# Nanobody edits against a DUF3247 domain-containing protein

Target, a DUF3247 domain-containing protein from Xanthomonadaceae: MSQTPPRIHVERAELDALERSIRLLDDEAIVQVTIADGTQVEGVVSARPALEVFRTADGAEGHNALLRLDDLEDPAVPHYVWVGEITAIDRIGSA

Starting nanobody, numbered sequentially along the chain: EVQLVESGGGVVQPGGSLRLSCVASRIIFSYDPMAWYRQTPGNQRDWLATIFADGSAYYADSVKGRFTVSRDNAKNTVYLQMNSLRPEDTALYYCRDPLGSYWGQGTLVTVSS

Here is the predicted structure of the unmutated complex.
């Protein structure tokens, strides 16, 4: 699991976009998310992701959130996705 | 709820170019990541390209080098510049963001001699 997100969202509108995506990621929801390169990841949302603060190289404050999806076949296998990388969220059920 | 409108499709000869547009309605999404897809009859939608607010972009191998995604935040618009078009690029083209639970109507691109 990376400690540094691939993107740090510093603009207010970017933070608003993260919050909009987080609102779709309810605890126990079963989702399929699509990320930057078109890859799709399925799983159960273990907990609604929380915004975290990160600093850019020039010291500006920004945000991202780490999503954990528990594998549908083996719940002991987590999948981690940065919310800022998500390009589509499809809810497919509830656990 | 974001409403996305695709436009710019049309009929073009092989080797030609088109520029597609994806415009949000009155809800601003210029800072959401955006992705382009296409669909031919009887097939699933294929991912083509993604662009992030910082301008970084990703492409499917099938279009890399021929298609370019860009954005104009002042116009709340994302573009797909398609060059060197081939008959197999004939499809209905869609854009999507993380909040869009509905596909739009799409914009039809036909590449034929």
């Amino acid at each position: 699991m990376s400690q540094t997100p691939p993107r740090i969202h510093v603009e207010r509108a970017e933070l608003d976009a993260l919050e909009r995506s987080i609102r779709l990621l309810d605890d126990e929801a079963i989702v399929q998310v699509t990320i930057a390169d078109g890859t799709q990841v399925e799983g159960v949302v273990s907990a609604r992701p929380a915004l975290e603060v990160f600093r850019t190289a020039d010291g500006a404050e920004g945000h991202n959130a780490l999503l954990r999806l528990d594998d549908l076949e083996d719940p002991a296998v987590p999948h981690y996705v940065w919310v800022g990388e998500i390009t589509a969220i499809d809810r497919i059920g509830s656990a | 709820e974001v409403q996305l409108v695709e436009s710019g499709g049309g009929v073009v000869q092989p080797g030609g170019s088109l520029r597609l547009s994806c415009v949000a309605s009155r809800i601003i999404f210029s800072y959401d990541p955006m992705a382009w897809y296409r669909q031919t009859p009887g097939n699933q939608r294929d991912w083509l390209a993604t662009i992030f607010a910082d301008g970084s972009a990703y492409y499917a191998d099938s279009v890399k080098g021929r298609f370019t995604v860009s954005r104009d935040n002042a116009k709340n618009t994302v573009y797909l510049q398609m060059n060197s078009l081939r008959p197999e690029d004939t499809a209905l083209y869609y854009c999507r963001d993380p909040l869009g639970s509905y596909w739009g109507q799409g914009t039809l691109v036909t590449v034929s001699s």

Every structure and binding outcome here comes from computation, not from experiment.

## Leu99 to Phe, Ser101 to Pro

In the binder's CDR3, Leu99 rests against target Arg20 and Leu24, while Ser101 has no lasting contact. Built from the starting baseline, the Phe99/Pro101 mutant is predicted to be a much weaker binder. It cannot be placed reliably on the target, so contacts cannot show which edit is responsible.

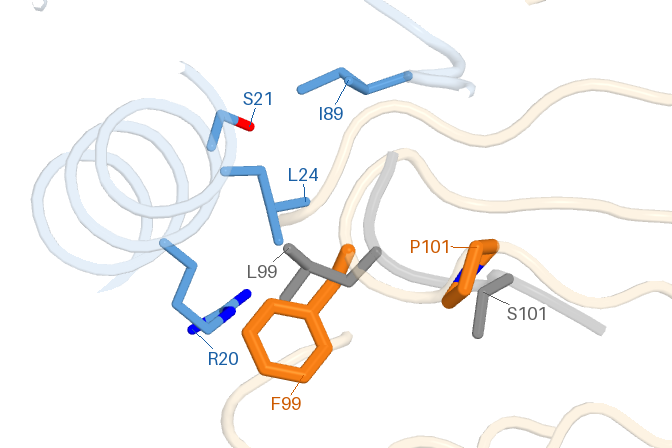
Leu99 to Phe and Ser101 to Pro, with old side chains gray, new ones orange, and target Arg20, Ser21, Leu24 and Ile89 blue. Only one of the repeated predictions is pictured each time, with dashes for its possible hydrogen bonds; the description keeps to bonds found in a majority of the models.

## Tyr31 to Trp, Asp97 to Pro

Tyr31 in CDR1 lies against target Ala13 and Glu14, and Asp97 in CDR3 grazes target Thr87 and Ala88. Introduce Trp and Pro, and predicted binding declines steeply. No dependable pose emerges. The larger ring may crowd the target, or proline may distort CDR3.

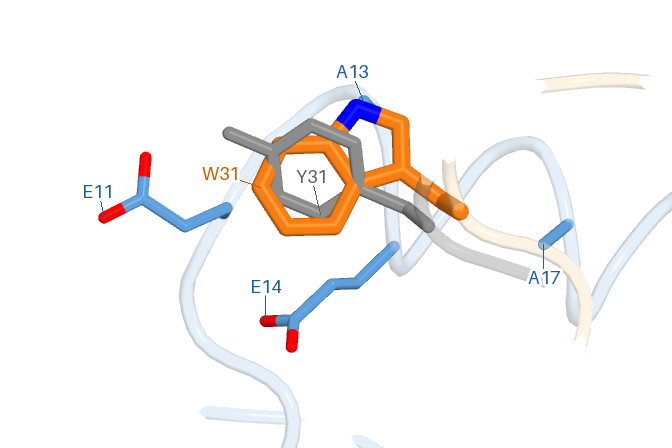
Tyr31 to Trp, near target Ala13, Glu14 and Ala17.

## Asp32 to Asn, Ala35 to Asp

In CDR1, Asp32 forms a salt bridge with target Arg20, and Ala35 brushes target Thr87. Changing them to Asn and Asp is expected to impair binding severely. The pose becomes uncertain, possibly because position 35, usually sheltered within the fold, tolerates a charge poorly.

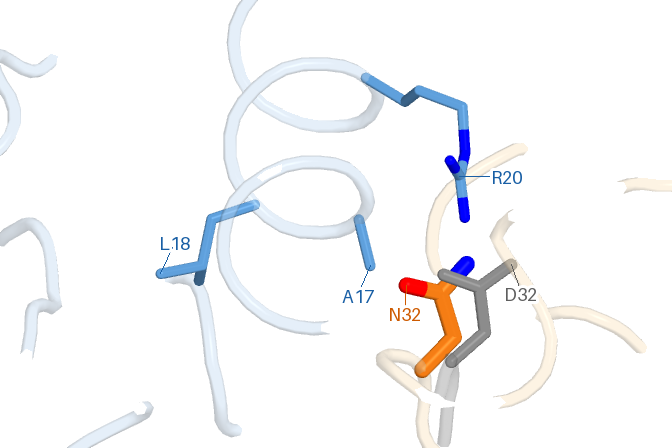
Asp32 to Asn, overlaid on the baseline pose near target Ala17 and Arg20.

## Ile28 to Thr, Ser101 to Thr

Ile28 in CDR1 only just reaches target Arg20, and Ser101 has no regular partner. The mutant with threonine at both is modelled as the weaker binder. Contacts at both positions are unchanged and do not explain the loss.

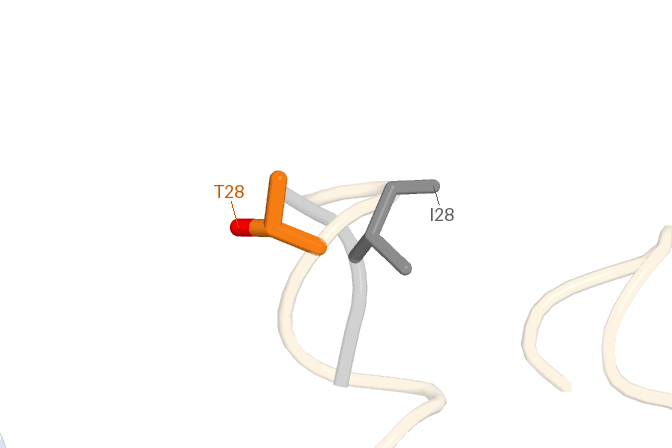
Ile28 to Thr, with no target residue close enough to draw.

## Thr50 to Ala, Arg96 to Pro

Thr50 in CDR2 sits against target Ala36 and hydrogen-bonds to its backbone. Arg96 in CDR3 lies on target Ala88 and pairs with target Asp90. Introduce Ala and Pro, and computed binding declines.

The hydrogen bond and salt bridge disappear, and binder Pro98 stops packing against target Thr87. These losses seem to outweigh new contacts from binder Phe52 to target Thr87 and from binder Leu99 to target Ser21.

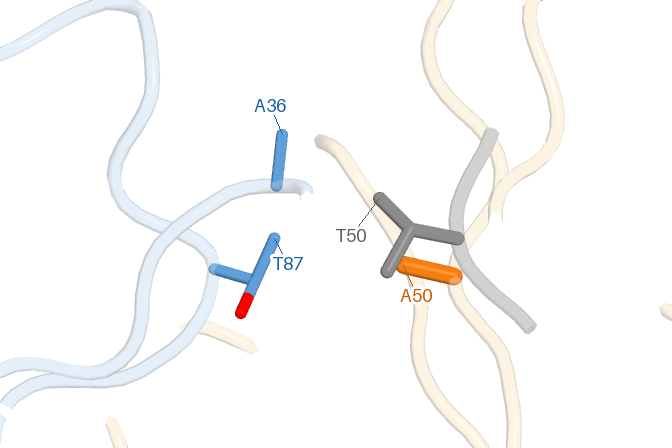
Thr50 to Ala, near target Ala36 and Thr87.

## Ile28 to Phe, Arg96 to Lys

Ile28 skims target Arg20, while Arg96 engages target Ala88 and Asp90. Substituting Phe and Lys is predicted to impair binding greatly. No reliable pose remains. Lysine keeps the charge, so arginine's reach and shape may matter, or the added ring may not fit.

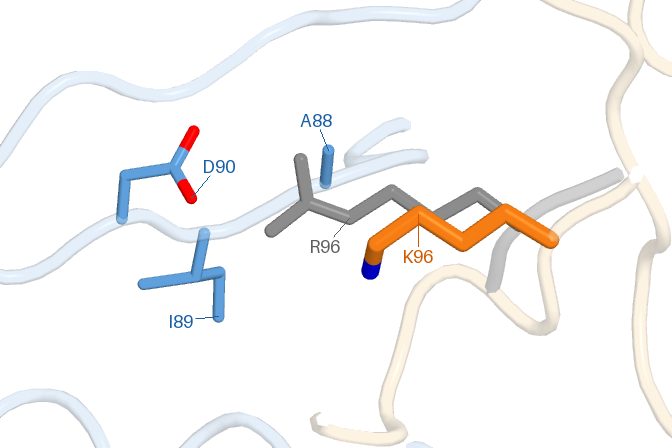
Arg96 to Lys, near target Ala88, Ile89 and Asp90.

## Tyr31 to Gly

This edit removes the ring that meets target Ala13 and Glu14. The mutant is the stronger binder in the prediction and becomes the baseline. Gly31 only brushes target Ala13, Glu14 and Ala17. Less bulk or a more flexible backbone may let CDR1 settle beside this helix.

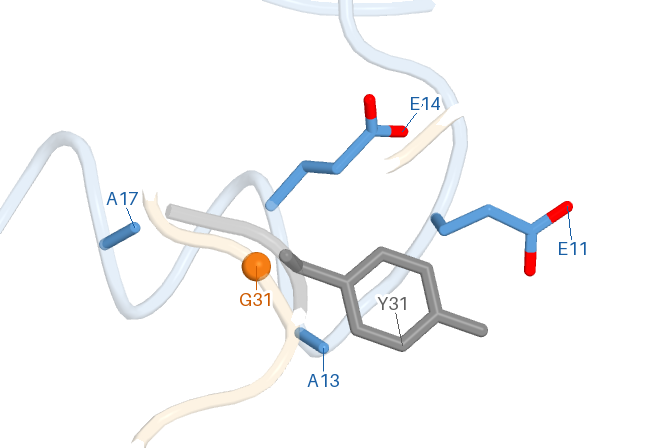
Tyr31 to Gly, near target Ala13, Glu14 and Ala17.

## Thr50 to Leu, Tyr58 to Gln

Both CDR2 residues make hydrogen bonds, Thr50 to the backbone of target Ala36 and Tyr58 to target Arg7. Introduce Leu and Gln, and modelled binding falls sharply. The binder has no trustworthy placement. Leucine lacks threonine's hydroxyl and glutamine is shorter than tyrosine, so either edit could undo an anchor.

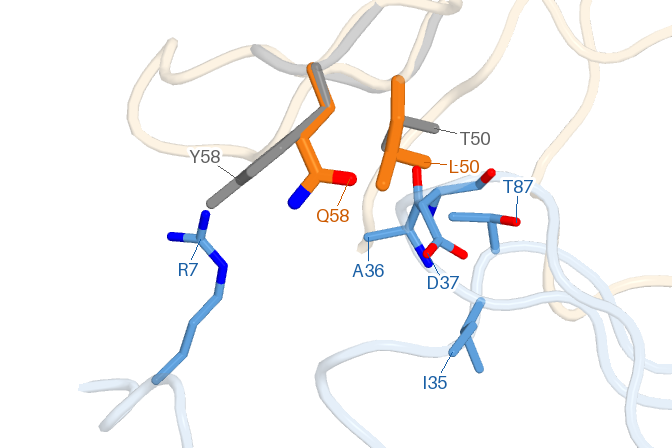
Thr50 to Leu and Tyr58 to Gln, overlaid on the baseline pose near target Arg7, Ala36 and Asp37.

## Pro33 to Gly, Tyr102 to Val

Pro33 in CDR1 presses on target Thr87, whereas Tyr102 in CDR3 makes no sustained contact. Gly and Val here are expected to impair binding badly. Gly33 scarcely reaches target Thr87, although binder Phe52 now meets it. Losing proline's rigidity or tyrosine's support of CDR3 could be the cause.

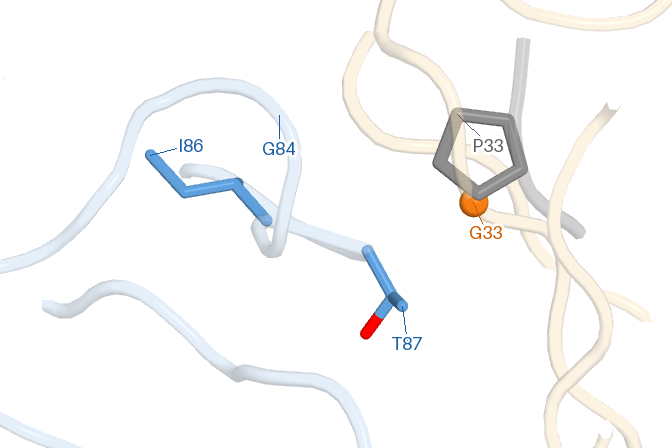
Pro33 to Gly, near target Gly84, Ile86 and Thr87.

## Phe52 to Met, Leu99 to Tyr

Phe52 in CDR2 contacts target Arg7, Ala36 and Glu85, and Leu99 contacts target Arg20 and Leu24. The Met52/Tyr99 mutant is computed to be the stronger binder, and both edits join the baseline.

Met52 keeps target Arg7 and Ala36, and binder Tyr58 gains contact with target Asp37. Tyr99 spreads over target Arg20, Ser21 and Leu24 and hydrogen-bonds to the backbone of Ala17. A ring with a polar tip seems to suit this helix, though flexible methionine may share the credit.

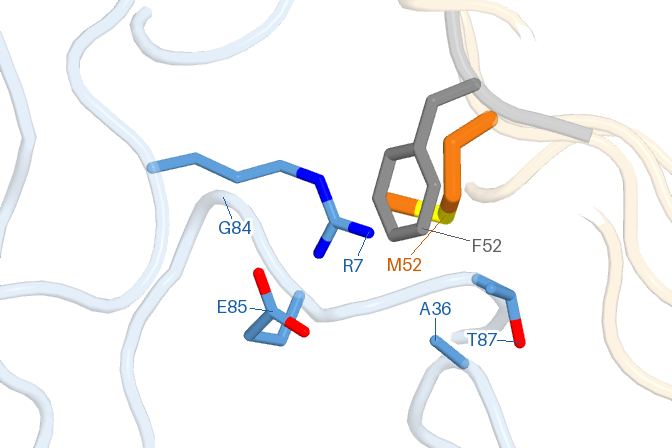
Phe52 to Met, near target Arg7, Ala36 and Glu85.

## Met52 to Phe, Tyr99 to Phe

Met52 touches target Arg7 and Ala36, and Tyr99 bonds to target Ala17. Introduce Phe at both, and predicted binding drops far below the baseline.

Phe52 regains target Glu85, but binder Tyr58 loses target Asp37. Phe99 keeps the helix packing without the hydrogen bond. This suggests that the hydroxyl matters, although the two edits are not separated.

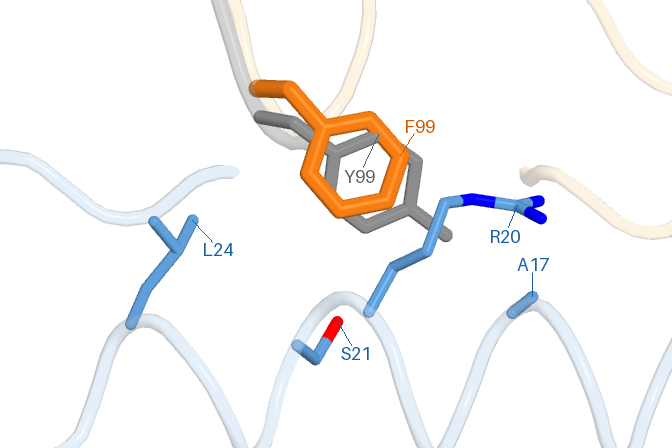
Tyr99 to Phe, near target Ala17, Arg20, Ser21 and Leu24.

## Arg96 to Ala, Pro98 to Ser

Arg96 holds target Ala88 and Asp90. Pro98 sits on target Thr87 and shares a backbone hydrogen bond with target Ile89. Ala and Ser in their place are modelled to impair binding heavily. Ala96 loses touch with the target and Ser98 keeps only the Thr87 contact, which likely loosens CDR3's grip on this strand.

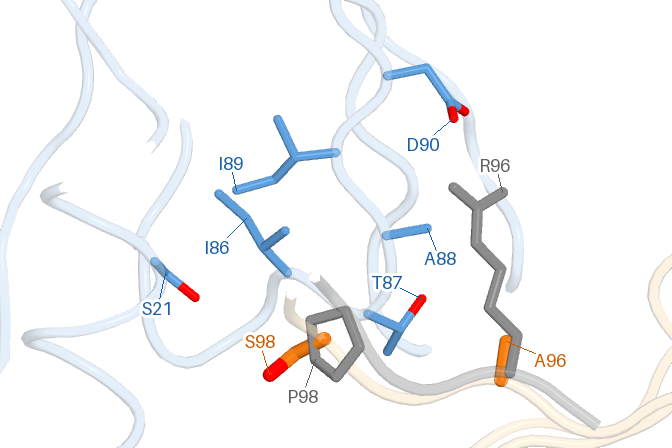
Arg96 to Ala and Pro98 to Ser, near target Thr87 through Asp90.

## Asp32 to Val, Ser101 to Pro

Asp32 pairs with target Arg20, and Ser101 has no consistent contact. The Val32/Pro101 mutant is predicted to be the stronger binder and becomes the baseline.

Val32 gives up the salt bridge and merely grazes target Ala17, while Pro101 stays off the target. Binder Arg96 gains a hydrogen bond to the backbone of target Ile89, so the benefit may lie in loop positioning. Pro101 and the loss of Asp32's charge each appeared in weaker mutants earlier, so a poor pair need not rule out both its edits.

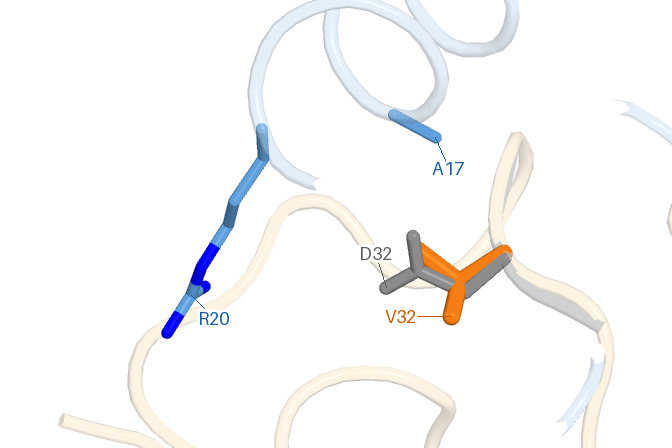
Asp32 to Val, near target Ala17 and Arg20.

## Tyr58 to Phe, Tyr99 to Arg

Tyr58 bonds to target Arg7 and covers target Ala36 and Asp37, while Tyr99 lies along the target helix. Introduce Phe and Arg, and computed binding plunges. No pose is well supported. Both hydroxyls are gone, and Arg99 may also repel target Arg20.

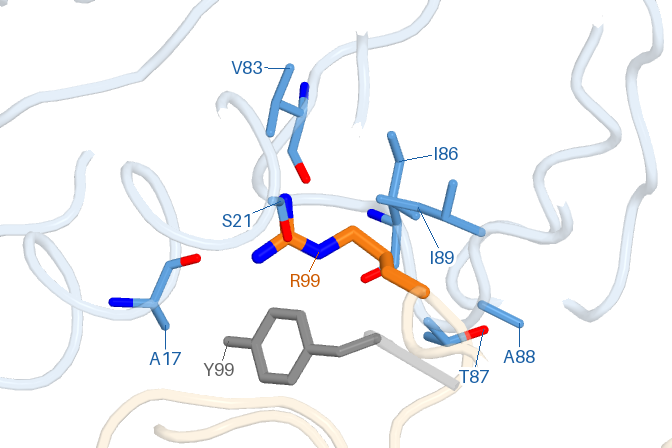
Tyr99 to Arg, overlaid on the baseline pose near target Ala17, Ser21 and Ile89.

## Asp54 to Ser, Pro98 to Leu

Asp54 in CDR2 forms a salt bridge with target Arg7, and Pro98 meets target Thr87 and Ile89. Ser and Leu here are expected to impair binding greatly.

Leu98 covers target Ile86 through Ile89 and keeps the backbone bond, but Ser54 loses the salt bridge. Binder Tyr58 and Tyr99 lose target Asp37 and Ser21 respectively, and binder Arg26 approaches the like charge of target Arg20. The extra packing apparently cannot compensate.

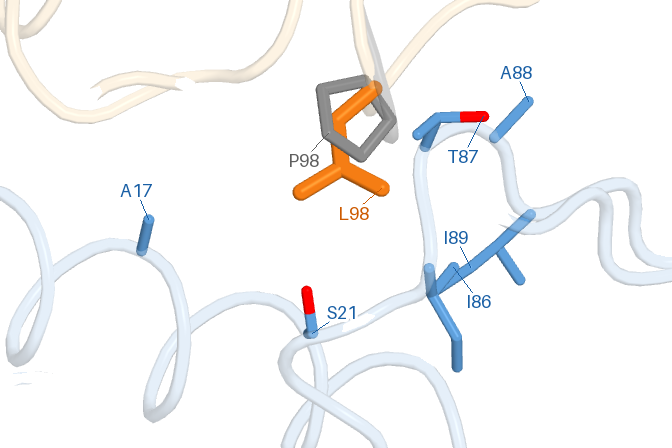
Pro98 to Leu, near target Ile86 through Ile89.

## Gly31 to Leu, Pro98 to Leu

Gly31 skims the target helix, and Pro98 holds target Thr87 and Ile89. The double leucine mutant is by far the weaker binder in the model.

Leu31 meets target Ala13, and Leu98 meets target Ile86 and Thr87 but loses the backbone bond. Binder Ala53 loses target Glu14, and binder Tyr99 loses target Ser21 and its bond to Ala17. The added bulk may push the binder out of position.

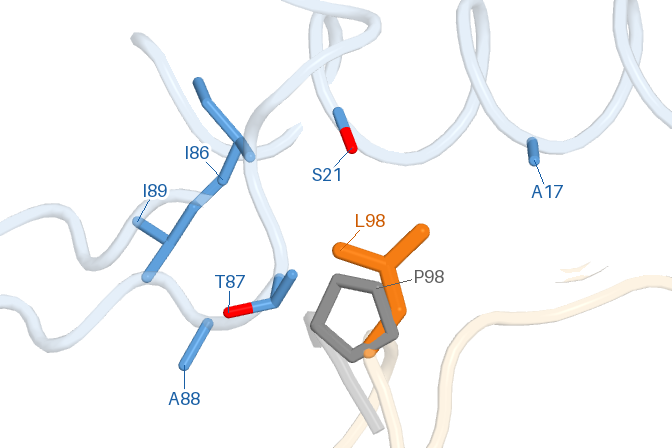
Pro98 to Leu, near target Ser21, Ile86, Thr87 and Ile89.

## Tyr99 to Glu

Tyr99 covers target Arg20, Ser21 and Leu24 and bonds to target Ala17. Introduce Glu, and predicted binding declines. Glu99 still meets target Arg20 and Leu24 and adds a salt bridge to the arginine. That seems a poor trade for the ring's wider packing and the hydrogen bond.

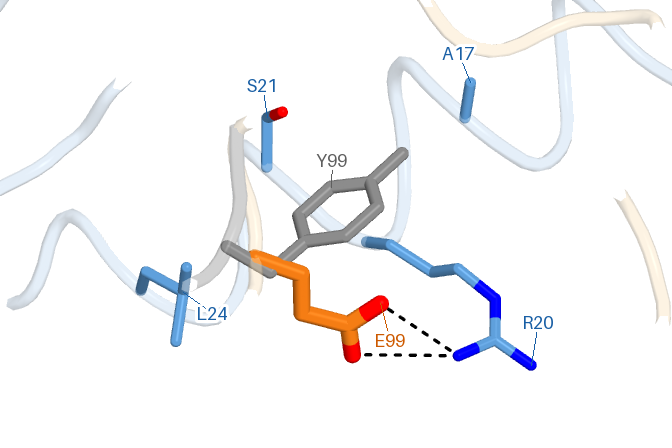
Tyr99 to Glu, near target Ala17, Arg20, Ser21 and Leu24.

## Met52 to Tyr, Tyr99 to Leu

Met52 rests on target Arg7 and Ala36, and Tyr99 on the target helix. Changing them to Tyr and Leu is computed to impair binding severely.

Tyr52 adds hydrogen bonds to the backbone of target Ala36 and Glu85, and binder Ile28 and Trp47 gain packing. However, Leu99 loses target Ala17 and Leu24, binder Tyr58 loses target Asp37, and binder Pro98 loses its bond to target Ile89. The loosening of CDR3 may outweigh the gains.

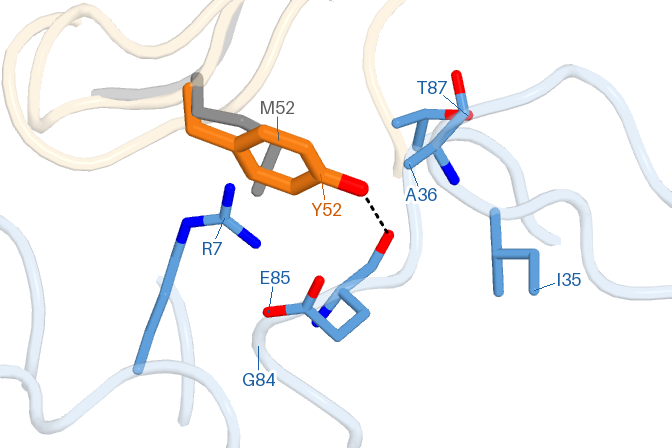
Met52 to Tyr, near target Arg7, Ala36, Glu85 and Thr87.

## The combined edits

The best design carries Tyr31 to Gly, Asp32 to Val, Phe52 to Met, Leu99 to Tyr and Ser101 to Pro. It is predicted to bind far better than the start, with a confidently modelled interface.

Final nanobody: EVQLVESGGGVVQPGGSLRLSCVASRIIFSGVPMAWYRQTPGNQRDWLATIMADGSAYYADSVKGRFTVSRDNAKNTVYLQMNSLRPEDTALYYCRDPYGPYWGQGTLVTVSS

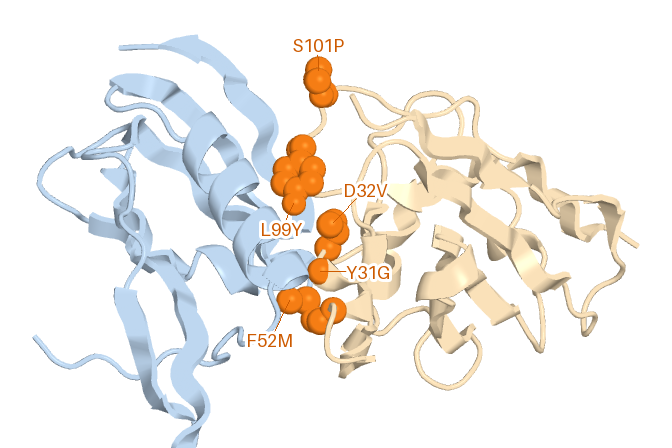
The final complex, with the target pale blue, the binder pale orange and the changed side chains as orange spheres.

## What the predictions favor

Along the target helix from Ala13 to Leu24, the predictions favor minimal bulk at binder position 31 and a hydroxyl-tipped ring at 99. Single edits support Gly31 over Tyr and Tyr99 over Glu; the other preferences are inferred from paired edits and contacts.

On the target strand from Thr87 to Asp90, they favor compact prolines at binder positions 33 and 98, with Arg96 supplying the salt bridge. Around target Arg7 and Ala36 to Gly38, they favor the binder's hydrogen-bonding Thr50 and Tyr58, acidic Asp54 and flexible Met52, beside the unedited framework residue Trp47.

Binder Val32 and Pro101 are favored together, even at the cost of a salt bridge to target Arg20. The predictions discourage bulk at binder positions 31 and 98, replacing Arg96 or Tyr99, and gaining packing at the expense of hydrogen bonds to the target backbone.